Interviewer: What is the target, and where does the binder sit?

Designer: The target is a cytosolic protein from Bacillaceae, possibly a single domain of it. The site is a helical surface where methionines and a phenylalanine lie among polar and charged residues, and a 67-residue minibinder lays two helices across it. All structures and binding changes here are computed predictions, not measurements.

Interviewer: The target sequence is: MAKRDADVHTGYNDLKQVEMFVETAEKMVGQATMQLDPEMLNHAEQAVENARRQLARARQEATGVDGDFLARCEQKLTRAEHQLREAQQ

The starting binder is: SARESKEQFIRDVAEVERQFAEIARNILEAGGGSEEAQREARRLRRNAAWELKAFAPMLERFERRLA

Predicted starting complex, target first:
């Protein structure tokens, strides 16, 4: 009982952290592409890499219950990655 | 403008900090202050510090451009 409650809270908090990492990457890519500043683009790329790491960890730990949430995070991050690559061309 | 972009970025950072604080509060409230809840809150704070590390160089860049 106590272990189940702790696992549920840990799971929700991990998913929430993934969402925050992805949203951070979206914001940084948006700012960097608006400014078209090479240093900002490099920092945005780091934020994308951080979000990728967190998403990969969450997907490895997840079962099927979190699939839709993680798929939406993947879609958001993929869009941010495309935007970043276009700004770097 | 760069000033407007910096202001939006600062608001974005504040929102992230607020969300991490909310998660930490929820953990401690749900766990009743237990050692397990405190360990989880510390893990969250480490993750928040990692996230905020990504913001700092961007803010520094804005400050250099506006100087």
């Amino acid at each position: 009982m106590a272990k189940r409650d702790a696992d549920v809270h840990t799971g929700y908090n991990d998913l929430k952290q993934v969402e925050m990492f992805v949203e951070t990457a979206e914001k940084m890519v948006g700012q960097a592409t608006m400014q078209l500043d090479p240093e900002m683009l490099n920092h945005a790329e780091q934020a994308v890499e951080n979000a990728r790491r967190q998403l990969a960890r969450a997907r490895q730990e997840a079962t099927g219950v979190d699939g839709d949430f993680l798929a939406r995070c993947e879609q958001k991050l993929t869009r941010a990655e495309h935007q970043l690559r276009e700004a770097q061309q | 403008s760069a000033r407007e972009s910096k202001e939006q970025f600062i608001r974005d950072v504040a929102e992230v900090e607020r969300q991490f604080a909310e998660i930490a509060r929820n953990i401690l409230e749900a766990g009743g202050g237990s050692e397990e809840a405190q360990r989880e809150a510390r893990r969250l704070r480490r993750n928040a510090a990692w996230e905020l590390k990504a913001f700092a160089p961007m803010l520094e860049r804005f400050e250099r451009r506006l100087a």

Each variant is compared with the parent, the best design so far. Is predicted binding lower or higher after L44Y/E51F?

Designer: Lower. In the parent, binder Leu44 rests on target Gln17, and binder Glu51 on target Phe21 and Thr24. The variant has no reliable placement. Two aromatic rings may crowd this patch, but neither can be blamed individually.

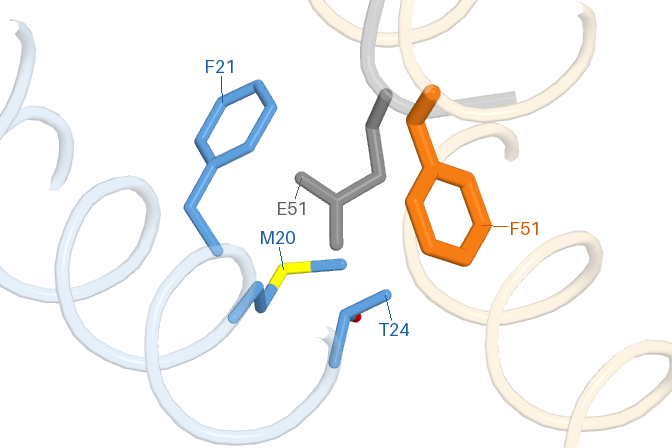
E51F is shown with the old side chain gray, the new one orange, and target Met20, Phe21 and Thr24 blue. Here and below, any dashes link polar atoms that lie close in one sampled model; the description keeps to bonds found in a majority of the models.

Interviewer: Is the R65Y variant predicted to be the better binder?

Designer: No, predicted worse. Binder Arg65 hydrogen-bonds to target Gln35 and forms a salt bridge with target Asp37. With tyrosine the docking is uncertain, plausibly because a neutral ring cannot keep that charge pair.

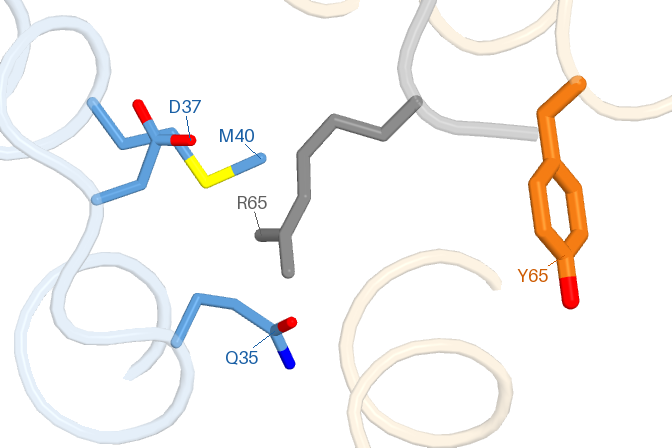
R65Y is shown with target Gln35, Asp37 and Met40.

Interviewer: Does the binder attach better after E51R?

Designer: No, it is expected to attach less well. Glutamate's packing against target Phe21 and Thr24 gives way to an unsettled complex. Arginine's length or its positive charge could be responsible.

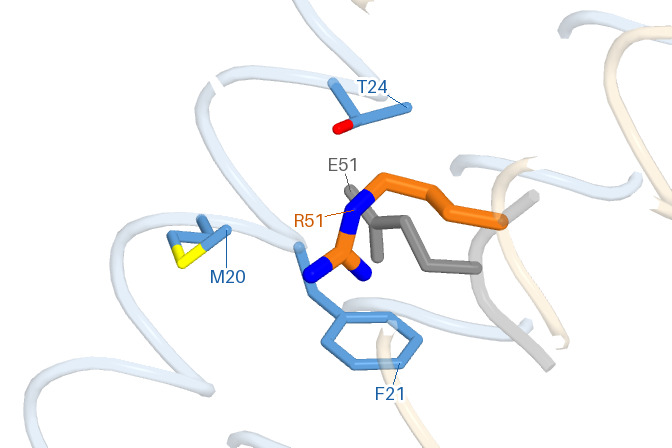
E51R appears beside target Met20, Phe21 and Thr24.

Interviewer: Is F62W a gain-of-affinity replacement?

Designer: No, computed affinity is about unchanged, so the parent stays. Binder Phe62 lies against target Gln35 and Met40. Tryptophan keeps both and reaches target Gln31, but the smaller ring seems sufficient.

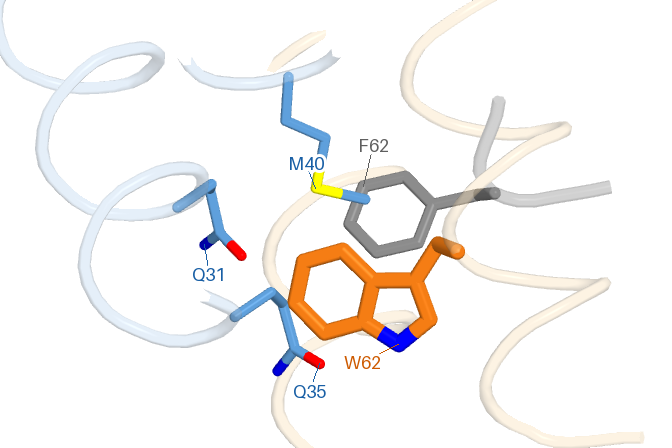
F62W is drawn with target Gln31, Gln35 and Met40.

Interviewer: Will the target be bound less tightly after E51K?

Designer: Yes, less tightly in the prediction, with no dependable binding geometry. Like arginine, lysine brings a long, positive side chain to the spot facing target Phe21 and Thr24, which suggests that such residues fit poorly there.

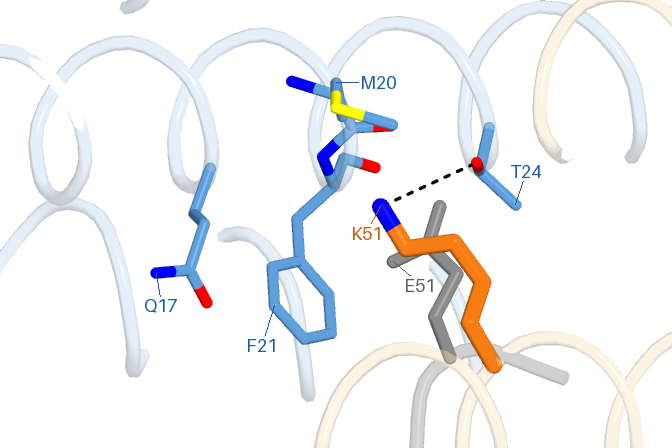
E51K is shown with target Gln17, Met20, Phe21 and Thr24.

Interviewer: Is modelled binding lower or higher after F9Y/R61M?

Designer: Essentially the same, and neither replacement is kept. Binder Tyr9 leans on target Gln31, which phenylalanine only grazes. Binder Met61 retains arginine's packing against target Glu39 and Met40 but loses its salt bridges to target Asp37 and Glu39. Gains and losses may cancel.

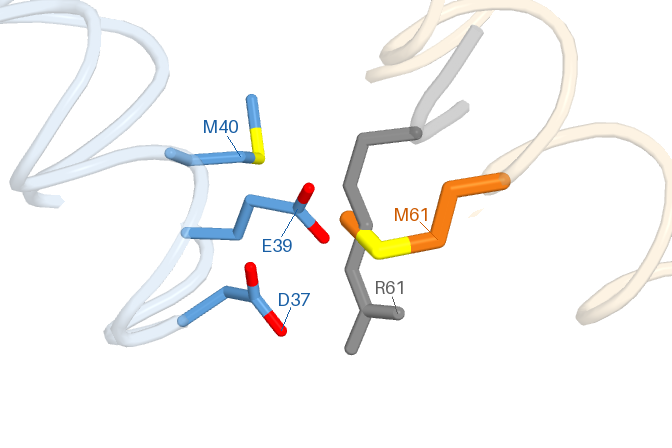
R61M appears beside target Asp37, Glu39 and Met40.

Interviewer: Is F55G predicted to make a better binder?

Designer: No, a worse one. Binder Phe55 covers target Thr24 and Met28, and the glycine variant cannot be placed with confidence. Removing the side chain probably strips away nonpolar packing and may loosen the helix.

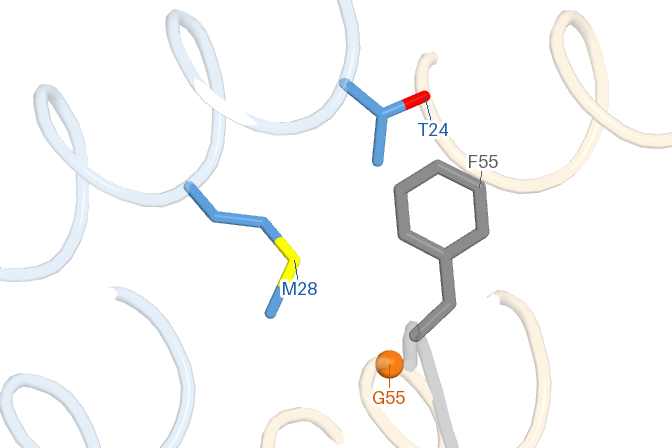
F55G is drawn with target Thr24 and Met28.

Interviewer: Does the binder attach better with I27Y?

Designer: No, predicted attachment is about as before, so isoleucine stays. Both side chains contact target Asn13, and tyrosine adds hydrogen bonds to target Asp14 and Gln17. Those may merely replace bonds to water.

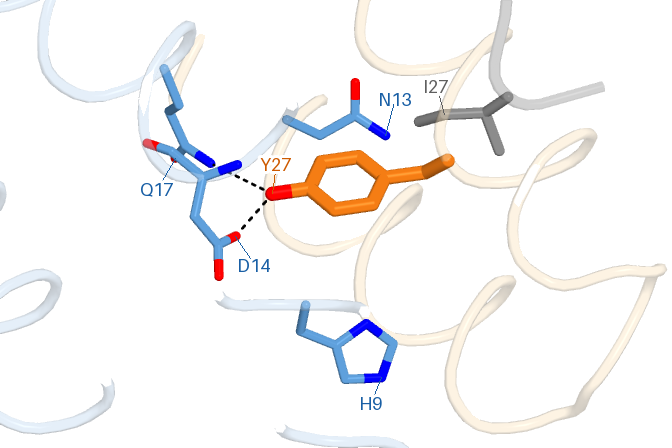
I27Y is shown with target His9, Asn13, Asp14 and Gln17.

Interviewer: Does A54G bring a gain in affinity?

Designer: No, expected affinity is much the same, and alanine remains. Binder Ala54 only brushes target Met28, while glycine skims that residue and target His43. There is apparently little packing to lose.

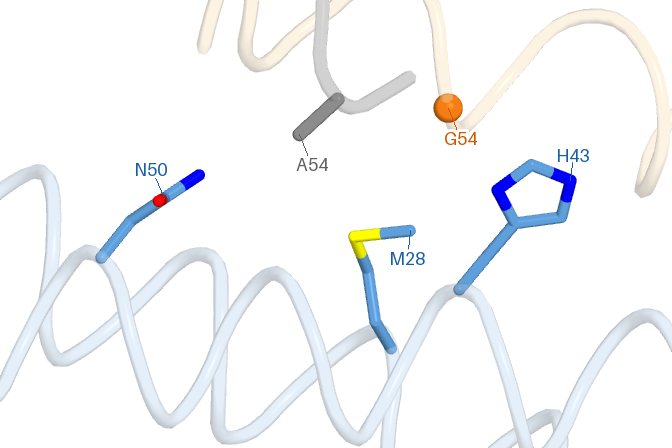
A54G appears beside target Met28, His43 and Asn50.

Interviewer: Will the target be held less tightly after I23Y?

Designer: Yes, the predicted hold is weaker. Binder Ile23 nestles against target Asn13 and Lys16, whereas the tyrosine variant has no trustworthy pose. The ring may be too large for that space.

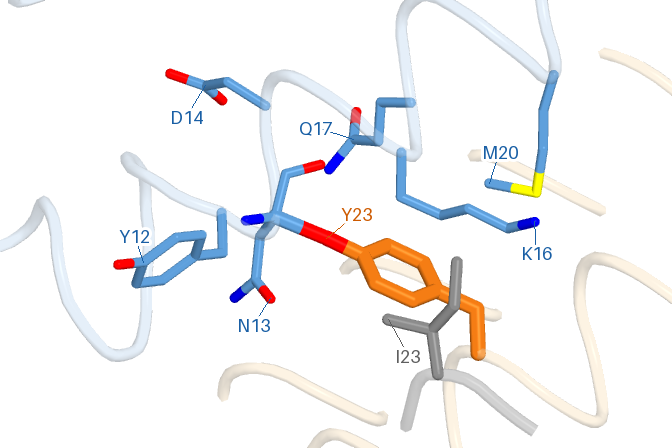
I23Y is drawn with target Tyr12, Asn13, Asp14, Lys16, Gln17 and Met20.

Interviewer: Is computed binding lower or higher after D12P?

Designer: Lower. Binder Asp12 meets target Lys27 from within the first helix, and with proline the placement becomes doubtful. Proline lacks the backbone hydrogen needed for helical bonding, so distortion is a likely cause.

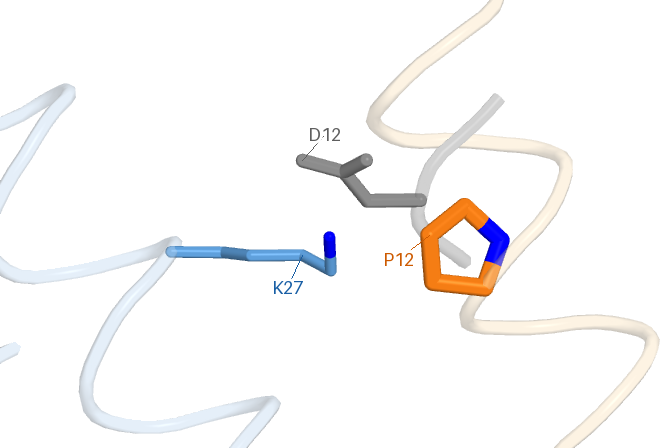
D12P is shown with target Lys27.

Interviewer: Is the E40V variant predicted to bind better?

Designer: No, predicted worse, with no well-defined docking. Binder Glu40 hydrogen-bonds to target Thr10, including its backbone, and to target Asn13. Valine's short, nonpolar side chain cannot make those bonds and is less suited to a helix; either could matter.

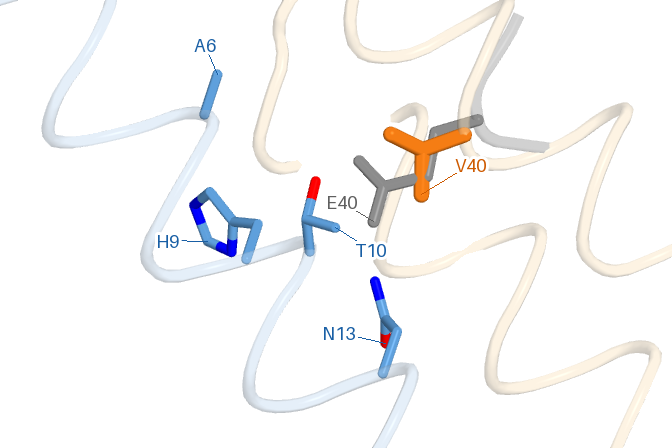
E40V appears beside target Ala6, His9, Thr10 and Asn13.

Interviewer: Does the binder attach better after P57K?

Designer: Yes, it is predicted to attach far better, and this becomes the parent. Binder Pro57 presses on target His43, while lysine hardly touches it, so that contact does not explain the gain. Removing proline probably lets the second helix form more regularly and the whole binder seat better. On the first helix, Val16 gains contact with target Thr24, and Ile23 with target Gln17 and Met20.

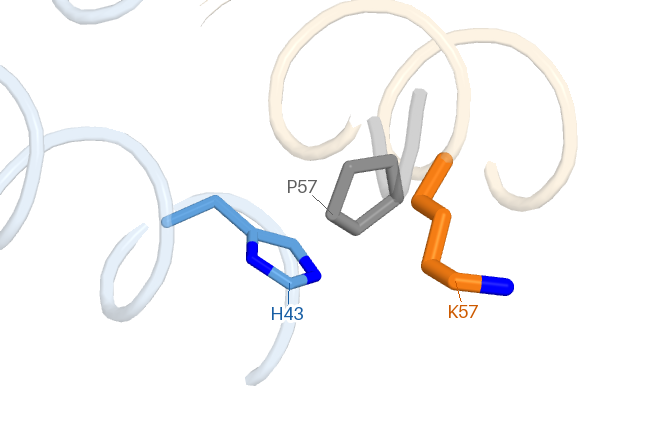
P57K is drawn with target His43.

Interviewer: Is F55M a gain-of-affinity replacement?

Designer: Yes, modelled affinity improves, and it is carried forward. Binder Phe55 contacts target Thr24 and Met28, while methionine here rests on Met28. Binder Met58 gains target Ala32 and binder Phe62 gains target Gln31, though a few other contacts go. Given the glycine result, this position seems to need nonpolar bulk, and a flexible chain may let its neighbours settle better than a rigid ring does.

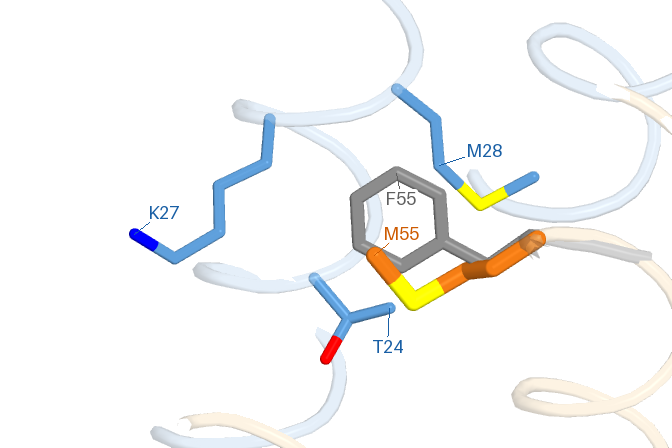
F55M is shown with target Thr24, Lys27 and Met28.

Interviewer: Will the target be bound less tightly after V16L/L44Y?

Designer: Yes, less tightly by prediction, so both are dropped. Binder Leu16 keeps valine's contacts with target Met20 and Thr24 but trades target Lys27 for Glu23. Binder Tyr44 meets target Gln17 and Phe21, as leucine does. Farther along, binder Met58 loses target Gln31 and Ala32, so added bulk may shift the binder. L44Y has now appeared in two losing pairs, but never alone.

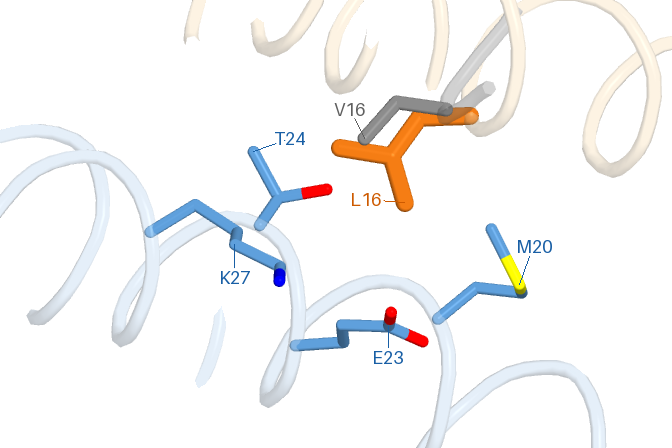
V16L appears beside target Met20, Glu23, Thr24 and Lys27.

Interviewer: Is predicted binding lower or higher after W50I/E51T?

Designer: Higher, and both are kept. Binder Trp50 has no consistent partner on the target, whereas isoleucine sits against target Asn50. Binder Thr51 preserves glutamate's contact with target Phe21 and hydrogen bond to target Asn50, while trading target Ala47 for Thr24. A compact polar residue may suit this spot, consistent with the poorer variants carrying phenylalanine, arginine or lysine there, but the credit belongs to the pair.

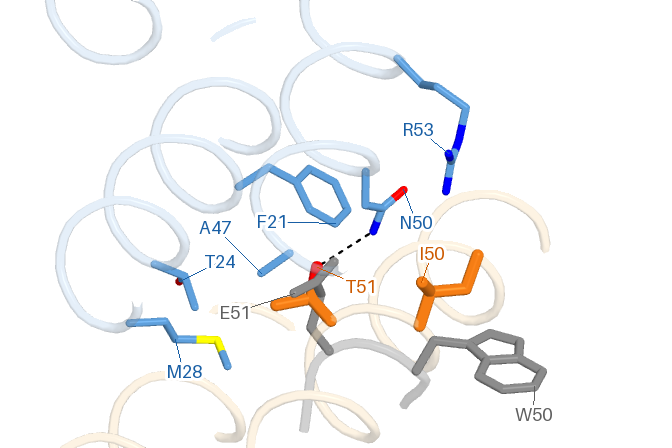
W50I/E51T is drawn with target Phe21, Thr24, Met28, Ala47, Asn50 and Arg53.

Interviewer: Which design is best overall?

Designer: The one carrying W50I/E51T/F55M/P57K, predicted to bind far better than the start and with a confidently modelled interface. Its sequence is: SARESKEQFIRDVAEVERQFAEIARNILEAGGGSEEAQREARRLRRNAAITLKAMAKMLERFERRLA

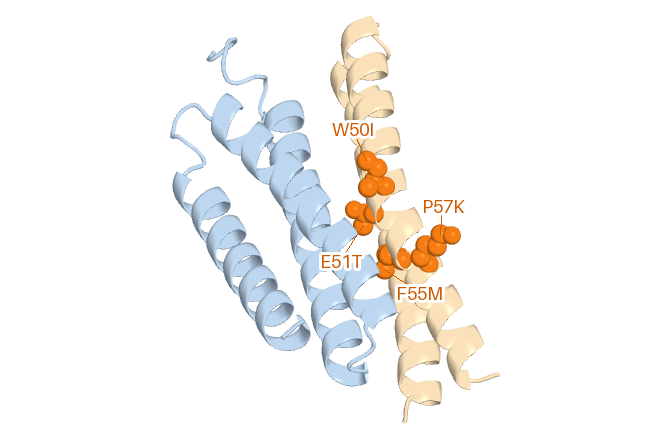
The final complex is shown with the target pale blue, the binder pale orange, and side chains that differ from the start as orange spheres.

Interviewer: What does this target want from a binder?

Designer: The predictions favor a nonpolar core on unbroken helices. Binder Val16, Phe20, Ile23 and Leu44 cover the area around target Met20 and Phe21, while binder Met55, Met58 and Phe62 cover target Met28 and Met40. Methionine is preferred at binder position 55, and isoleucine with threonine at 50 and 51. At the edge, binder Arg61, Arg64 and Arg65 supply positive charge to target Asp37 and Glu39, though Arg61 appears replaceable alongside F9Y.

In the binder, the predictions disfavor proline at helical positions 12 and 57, glycine at 55, tyrosine at 23 or 65, and long positive side chains at 51. Valine at 40 also fares poorly in the starting design. Extra contacts alone, as with tryptophan at 62 or tyrosine at 27, need not raise predicted affinity.